# Fitting an antibody to a UPF0033 domain

A site that mixes nonpolar and charged side chains poses a chemical problem: a binder must cover the nonpolar surface without stripping water from charges that it cannot pair. The target here, a UPF0033 domain-containing protein from unclassified Pelagibacteraceae, presents such a site to an antibody Fv. All structures and outcomes below are computed predictions, and real binding may differ.

Target sequence: MKKKEIKHLDTKGYECPIPVLKTKKYIKNLEKNSIIHIESDDKLSEYDFKNFCNENNYNLLSVNKINNIIHIKIKI

Starting Fv: VH: EVQLVQSGAEVKKPGASVKVSCKASGYTYTTYMTHWVRQAPGQGLEWIGGILPEDGIPVYRRKFQGRVTMTADTSTSTVYMELSSLRSEDTAVYYCARSILRQSLGVWGQGTLVTVSS VL: DVQVTQSPSSLSASVGDRVTITCRSSQSLSNGGGMFITSWYLHKPGKAPQLLIYEESNRASGVPDRFSGSGSGTDFTLTISSLQPEDFATYYCMQKGAQTITFGQGTKVEIK

Predicted starting complex, target first:
């Protein structure tokens, strides 16, 4: 029923570790298998989110870098 | 002008806990974290962790995980650091510091001496 | 674990001397795909630390232009071009990775 809804979280303007911290808070109220699209403009975010996903066994679906913005999709 | 004012010195016994406050005046709760840094006698600066007050979610240095708790009270513009199971090695001056760009620590509190002795 | 080592640990110098302090990470570029963000602090007994340099080379507000920072990768330097009497202190570099903040062990600068 809700399998295709993508949640969005904008963390532009924040530096690591903040994008991951905001994502942790955002996820607390989301259902399992939710897909979240995060935007960040900190170069370190790719590595921070890779570690985050590994630590929590979340699926890192994609990382796309467009115009100095990093678009991260994860499945929880 | 942003200022950070910390609570006064504490003397504690081993095994006790201490809670240090850091009150911001001026304008503080934005996109910047508050960090805690300590210096034991004869030692260098040691980062303990940080918290983003608006979200209340901390990050801790691994060494302190399990003994430290950081919280924020946005209504009073105050951040707290509590360190439990104190040992003599925890004797130090504890500083709060507000980050600016790139998590550089641009604004510092005056420091709080915590002495742990039997 | 990332270690940050400053060199030298201490030095003695005269007023007017050029002083250079280096800061090196034990892990090349490990915390964020090749980038550490470095800042420098001055610390005197009885006072809070003071930010001198942020983002490798930018002087903080009110910091004299005799202080400069440089470097990239794992190697960073703080230079004091002409040491003044008020510059005797302990200097710390701080390196920020993705999740970690690490101070160097400090460099004590003593006036001869």
């Amino acid at each position: 029923m809700k399998k295709k809804e993508i949640k969005h979280l904008d963390t532009k303007g924040y530096e690591c570790p903040i994008p991951v911290l905001k994502t942790k808070k955002y996820i607390k109220n989301l259902e399992k298998n939710s897909i979240i699209h995060i935007e960040s403009d900190d170069k370190l975010s790719e590595y921070d989110f890779k570690n985050f996903c590994n630590e929590n066994n979340y699926n890192l679906l994609s990382v796309n870098k467009i115009n100095n913005i990093i678009h991260i999709k994860i499945k929880i | 002008e942003v200022q950070l004012v910390q609570s006064g010195a504490e003397v504690k016994k081993p095994g006790a806990s201490v809670k240090v406050s850091c009150k911001a005046s001026g304008y503080t709760y934005t996109t910047y974290m508050t960090h805690w840094v300590r210096q034991a006698p004869g030692q260098g600066l040691e980062w303990i962790g940080g918290i983003l007050p608006e979200d209340g979610i901390p990050v801790y240095r691994r060494k302190f995980q399990g003994r430290v708790t950081m919280t924020a009270d946005t209504s009073t513009s105050t951040v707290y650091m509590e360190l439990s199971s104190l040992r003599s090695e925890d004797t130090a001056v504890y500083y709060c510091a507000r980050s600016i760009l790139r998590q550089s620590l641009g604004v510092w509190g005056q420091g709080t001496l915590v002495t742990v002795s039997s | 674990d990332v270690q940050v080592t400053q060199s030298p640990s201490s030095l003695s110098a005269s007023v007017g001397d050029r002083v250079t302090i280096t800061c090196r990470s034990s892990q090349s570029l490990s915390n964020g795909g090749g980038m550490f963000i470095t800042s420098w602090y001055l610390h005197k007994p009885g006072k809070a630390p003071q930010l001198l340099i942020y983002e490798e080379s930018n002087r903080a507000s009110g910091v004299p232009d005799r202080f400069s920072g440089s470097g990239s990768g794992t190697d960073f330097t703080l230079t004091i071009s002409s040491l003044q009497p008020e510059d005797f202190a302990t200097y710390y570099c701080m390196q920020k990775g993705a999740q970690t903040i690490t101070f160097g062990q400090g460099t004590k600068v003593e006036i001869k």

Numbering is sequential along each chain. The target's helices display nonpolar Ile18, Leu21 and Leu44 beside charged Lys22, Lys25 and Asp48, while its loops supply Tyr14 to Pro17 and Asp41 to Lys43. Each trial edits the parent sequence, meaning the best design so far.

## 1. Heavy Q103F

Our model estimates that heavy Q103F boosts binding. In CDR-H3, Gln103 makes a backbone hydrogen bond to target Glu15, whereas Phe103 lies against target Asp42, Lys43 and Leu44. The ring may help by covering nonpolar surface, although other contacts also change: heavy Val59 reaches target Pro17, heavy Ser99 bonds to Glu15, and contacts with target Lys25 are lost. The edit is carried forward.

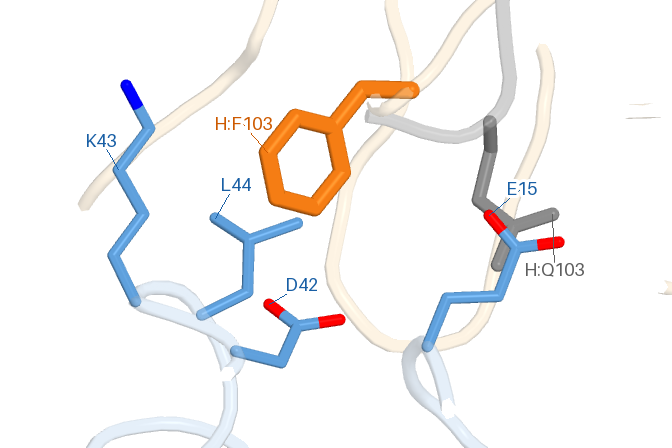
Heavy Q103F is overlaid near target Glu15, Asp42, Lys43 and Leu44, with the old side chain gray, the new one orange and target residues blue. In every panel, a dashed line is a polar contact in that particular model; the text counts only contacts that most of the models share.

## 2. Light G32N

With light G32N, binding is expected to stay roughly level with the parent sequence. This CDR-L1 glycine grazes target Tyr47 and Asn51, and asparagine only brushes Tyr47. The amide apparently finds no partner, and glycine stays.

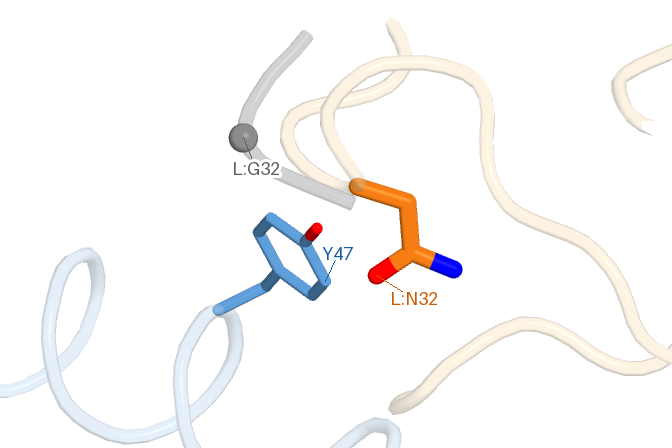
Light G32N is overlaid near target Tyr47.

## 3. Heavy M33D and light G97E

The predicted verdict on heavy M33D with light G97E is greatly reduced binding. In the parent sequence, Met33 of CDR-H1 rests against target Glu15 and Ile18, and Gly97 of CDR-L3 skims target Leu44. The variant cannot be placed reliably. Burying carboxylates near these acidic and nonpolar groups is probably costly, but neither edit can be blamed individually. Both are dropped.

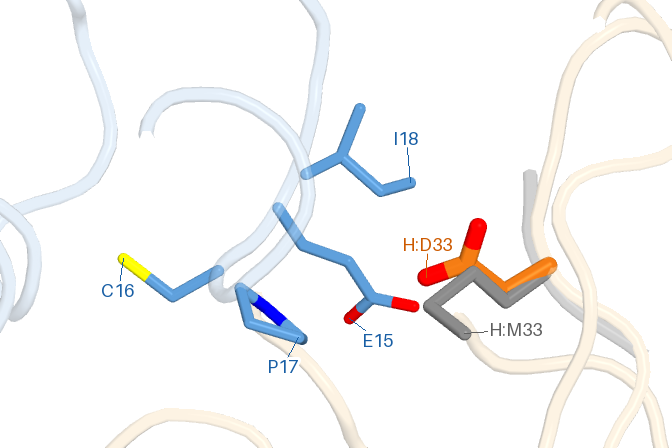
Heavy M33D is laid onto the earlier pose, beside target Glu15, Cys16, Pro17 and Ile18.

## 4. Light G33D

Modelling light G33D against the target places it about level with the parent sequence. Gly33 of CDR-L1 has no lasting contact, and aspartate only just reaches target Tyr47 and Asn51. The charge probably remains in water. The edit is not kept.

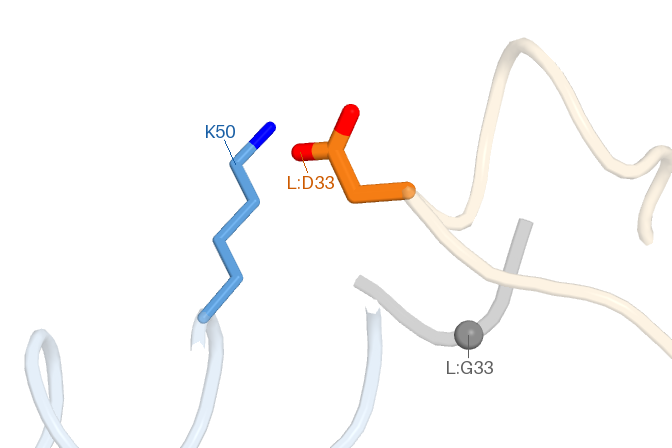
Light G33D is overlaid near target Lys50.

## 5. Heavy E54Q

With heavy E54Q installed, the Fv is predicted to be a far inferior binder. Glu54 of CDR-H2 lies against target Tyr14 and hydrogen-bonds to it, while glutamine holds no stable contact. Since the two are nearly the same size, charge is the likely explanation. A carboxylate is the stronger hydrogen-bond acceptor and can also pair with target Lys22, as it does in the starting design. Glutamate stays.

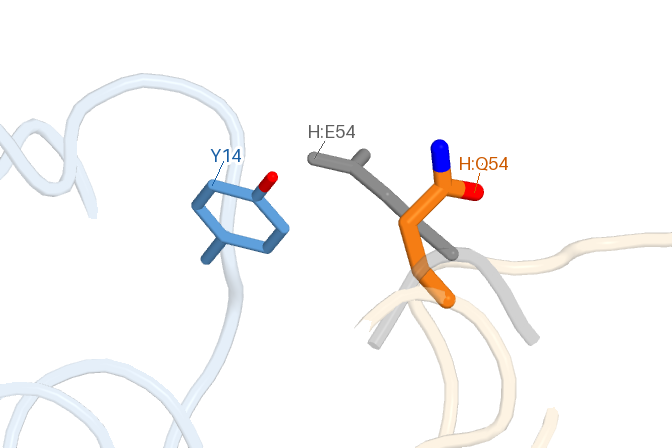
Heavy E54Q is shown with target Tyr14.

## 6. Light G34Q

Our model estimates that light G34Q leaves binding essentially unchanged. Gly34 of CDR-L1 brushes target Tyr47, and glutamine adds only a glancing approach to Asn51, seemingly too little to matter. The parent sequence stands.

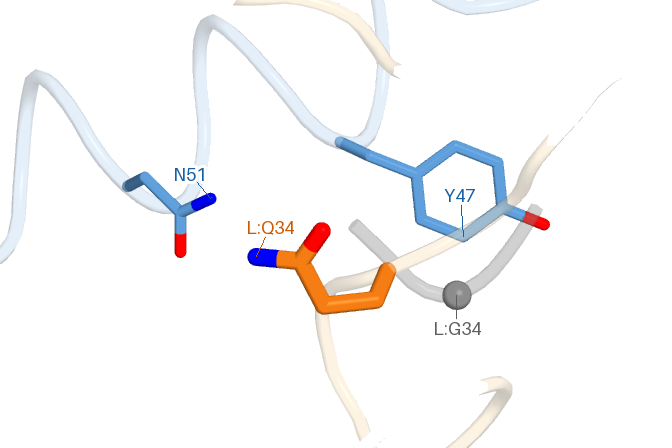
Light G34Q is shown with target Tyr47 and Asn51.

## 7. Light A98Y

With light A98Y, binding is expected to decrease relative to the parent sequence. Ala98 of CDR-L3 sits against target Asp48. Tyrosine keeps that contact, extends to target Val20, Asn51 and Phe52, and hydrogen-bonds to target Glu55. However, light Gln99 loses its hydrogen bond to Asp48, and heavy Val59 leaves target Pro17. The ring may disturb more than it contributes, and alanine is retained.

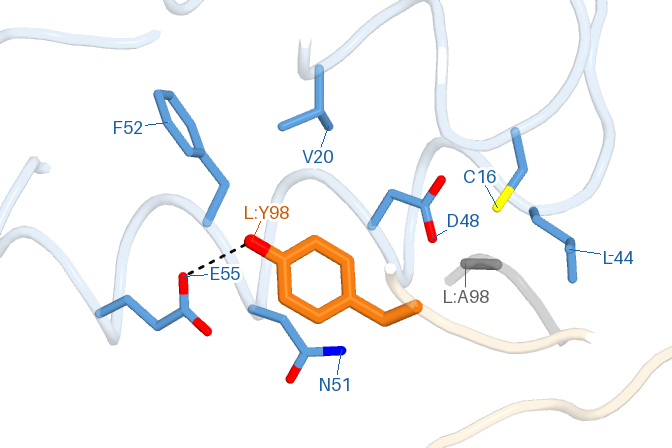
Light A98Y is shown among target Val20, Asp48, Asn51, Phe52 and Glu55.

## 8. Heavy L52H and light Q99S

The computed verdict on heavy L52H with light Q99S is much weaker binding. Leu52 of CDR-H2 contacts target Tyr14 and Ile18, and Gln99 of CDR-L3 hydrogen-bonds to target Asp48. No dependable arrangement emerges for the variant. A polar ring in a nonpolar contact, a shortened hydrogen-bond donor, or both could be responsible. Neither edit is kept.

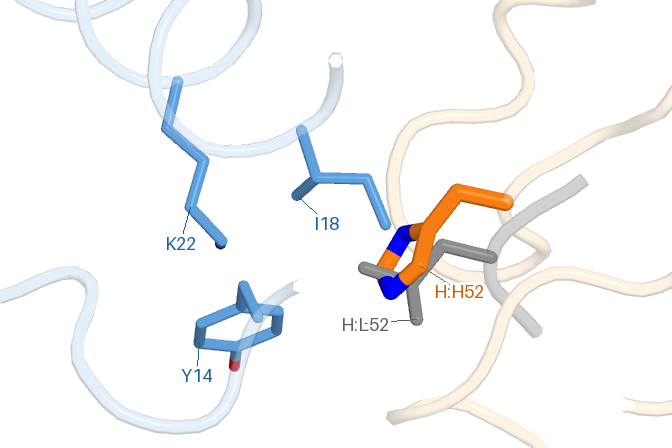
Heavy L52H is shown with target Tyr14, Ile18 and Lys22.

## 9. Heavy P58F and light K96R

Modelling heavy P58F with light K96R places the pair below the parent sequence. Pro58 of CDR-H2 grazes target Leu21, whereas phenylalanine makes no consistent contact. In CDR-L3, Lys96 hydrogen-bonds to the backbone of target Cys16; arginine instead meets target Pro17 and forms a salt bridge with Asp48. The Fv shifts, and heavy Phe103 leaves target Asp42 and Lys43. Either edit could drive this rearrangement, and both are dropped.

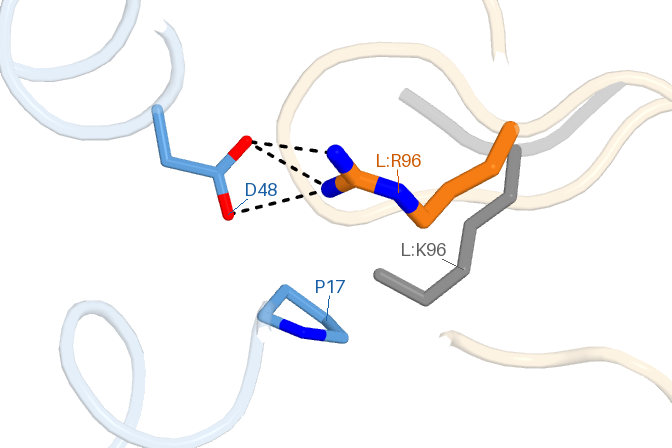
Light K96R is overlaid near target Pro17 and Asp48.

## 10. Light G32F

With light G32F installed, the Fv is predicted to be a roughly equivalent binder. Glycine's faint contacts with target Tyr47 and Asn51 disappear, and the ring finds no settled replacement. Together with trial 2, this suggests a tolerant position at the rim. Glycine remains.

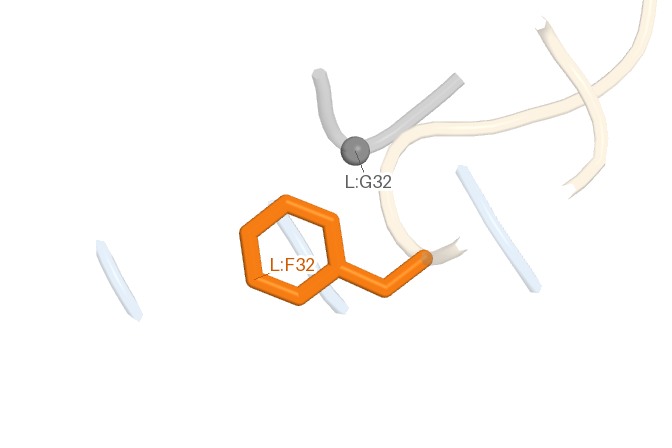
Light G32F is overlaid, with no target residue close enough to draw.

## 11. Light Q99S

Our model estimates that light Q99S alone diminishes binding. Glutamine lies against target Asp48 and hydrogen-bonds to it, while serine, presumably too short, merely skims target Pro17. The loss is milder than in trial 8, suggesting that heavy L52H adds to the damage there. Glutamine is retained.

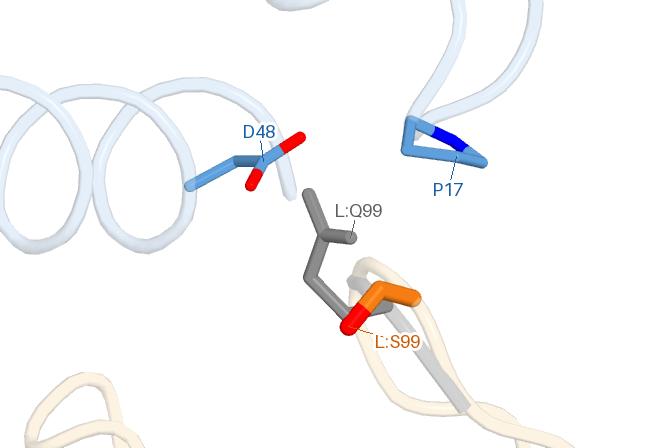
Light Q99S is shown with target Pro17 and Asp48.

## 12. Heavy D55V

With heavy D55V, binding is expected to increase relative to the parent sequence. This CDR-H2 position trades a salt bridge with target Lys22 for packing against Lys25. Heavy Met33 and Leu52 both gain contact with target Leu21, although heavy Glu54 loses its hydrogen bond to target Tyr14. Lysine has a long hydrocarbon stem, so this helix may reward nonpolar coverage more than an additional ion pair. The edit is carried forward.

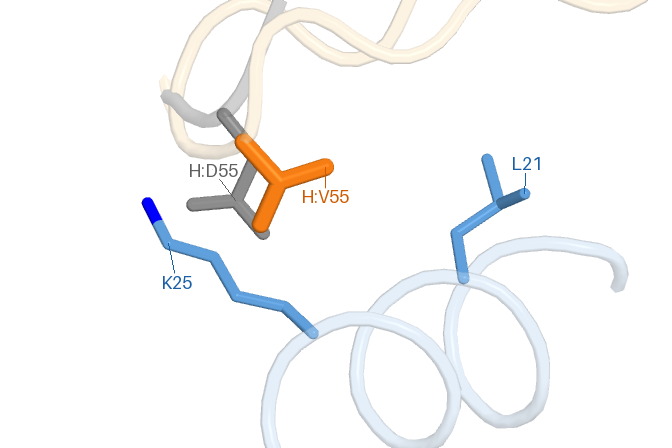
Heavy D55V is overlaid near target Leu21 and Lys25.

## 13. Heavy F103L and light K96N

The predicted verdict on heavy F103L with light K96N is sharply reduced binding. In the parent sequence, heavy Phe103 contacts target Glu15 and Asp42, while light Lys96 touches Glu15 and bonds to the target's Cys16 backbone. The variant has no trustworthy placement. Shortening both side chains may loosen the hold on this loop, but their effects cannot be separated. Both edits are discarded.

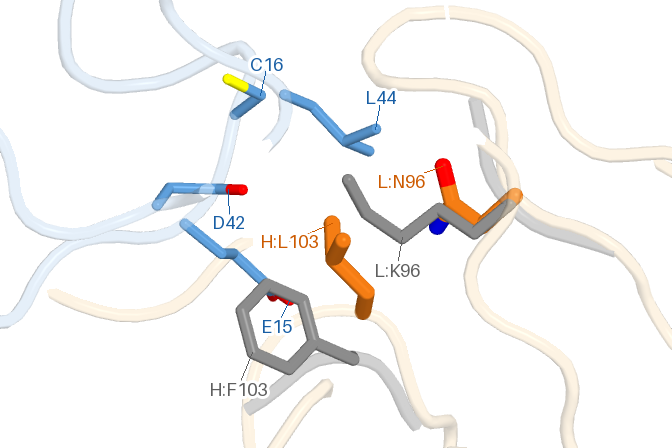
Heavy F103L and light K96N are laid onto the earlier pose, beside target Glu15, Cys16, Asp42 and Leu44.

## 14. Light A98V

Modelling light A98V places it below the parent sequence. Alanine now touches target Cys16 and Asp48. Valine exchanges Cys16 for target Leu44, and light Gln99 no longer rests against Asp48. As with tyrosine, added bulk appears to unsettle the neighbouring glutamine. Alanine stays.

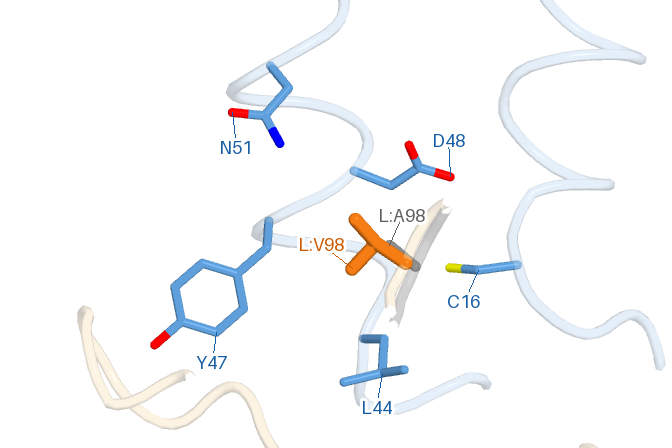
Light A98V is shown among target Cys16, Leu44, Tyr47, Asp48 and Asn51.

## 15. Light G97V

With light G97V installed, the Fv is predicted to be a much poorer binder. Glycine scarcely contacts target Leu44, yet the valine variant cannot be positioned with confidence, so contacts alone do not explain the result. CDR-L3 may need glycine's small size or backbone freedom, which would also fit trial 3. The edit is dropped.

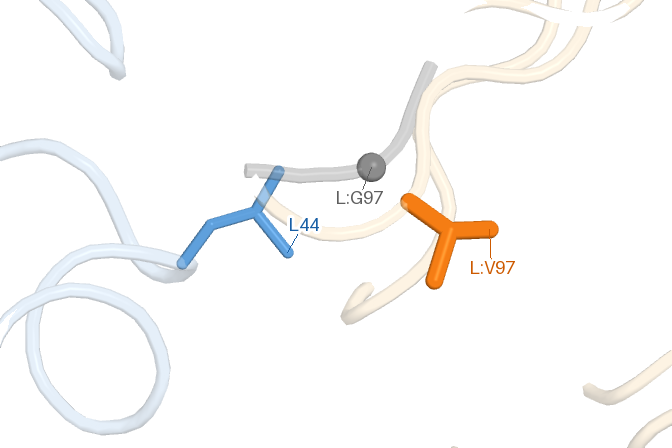
Light G97V is laid onto the earlier pose, beside target Leu44.

## 16. Heavy L52S and heavy F103Q

Our model estimates that heavy L52S with heavy F103Q boosts binding. Ser52 keeps leucine's contact with target Ile18 but gives up Leu21. The restored Gln103 hydrogen-bonds to target Asp42, replacing phenylalanine's contacts with Glu15 and Asp42. Heavy Glu54 regains its hold on target Tyr14, perhaps because serine leaves CDR-H2 more room. Trial 1 favours phenylalanine in a different background, and neither edit is isolated here, so the credit belongs to the pair. Both are carried forward.

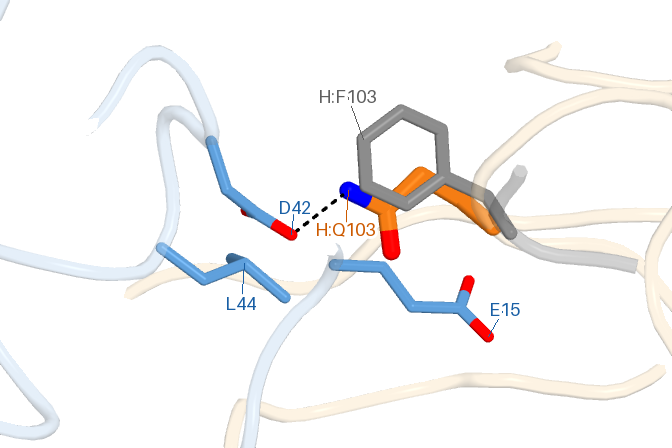
Heavy F103Q is shown with target Glu15, Asp42 and Leu44.

## 17. Heavy V55S

With heavy V55S, binding is expected to fall relative to the parent sequence. Valine now lies against target Leu21 and Lys22, whereas serine only grazes Ile18, and heavy Glu54 loses its salt bridge to Lys22. Valine's advantage over both aspartate and serine suggests a need for nonpolar bulk. It is retained.

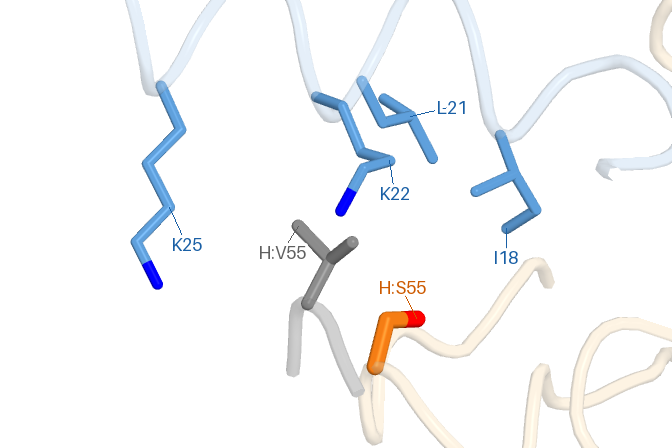
Heavy V55S is shown with target Ile18, Leu21, Lys22 and Lys25.

## What the target asks of a binder

The best design is that of trial 16, which is predicted to bind far better than the starting Fv. Because heavy position 103 returns to glutamine, it differs only by heavy L52S and D55V.

Final Fv: VH: EVQLVQSGAEVKKPGASVKVSCKASGYTYTTYMTHWVRQAPGQGLEWIGGISPEVGIPVYRRKFQGRVTMTADTSTSTVYMELSSLRSEDTAVYYCARSILRQSLGVWGQGTLVTVSS VL: DVQVTQSPSSLSASVGDRVTITCRSSQSLSNGGGMFITSWYLHKPGKAPQLLIYEESNRASGVPDRFSGSGSGTDFTLTISSLQPEDFATYYCMQKGAQTITFGQGTKVEIK

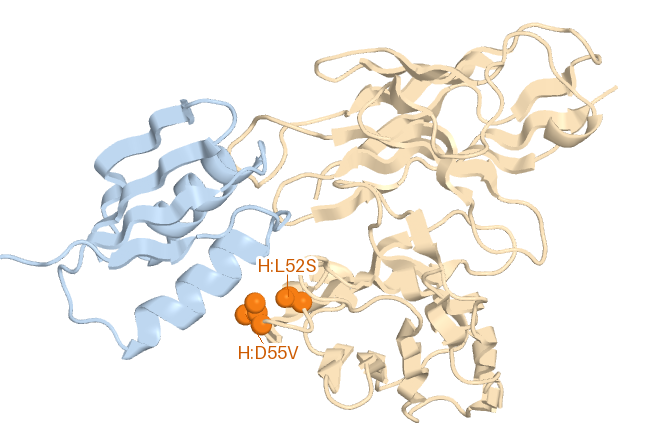
The final complex shows the target in pale blue, the binder in pale orange and the side chains that differ from the start as orange spheres.

In the heavy chain, the predictions favor nonpolar Met33, Val55, Ile57 and Val59 over the target's Pro17, Ile18 and Leu21 patch, with a carboxylate at position 54 to engage target Tyr14 and Lys22. Small Ser52 is favored in combination with Gln103, which joins Arg102 in bonding to the target's acidic loop at Asp41 and Asp42.

In the light chain, they favor Lys96 for the target's Cys16 backbone, although its replacements appear only in paired edits. They also favor glycine at 97, compact alanine at 98, and glutamine at 99 to reach target Asp48. Light Met35 and Ile37 cover target Lys43 and Leu44, while the edits tried at light positions 32 to 34 make little difference.

The predictions argue against neutralizing heavy Glu54, making heavy position 55 polar, enlarging light positions 97 or 98, and shortening light Gln99. They also counsel against adding contacts at the expense of a neighbour's fit.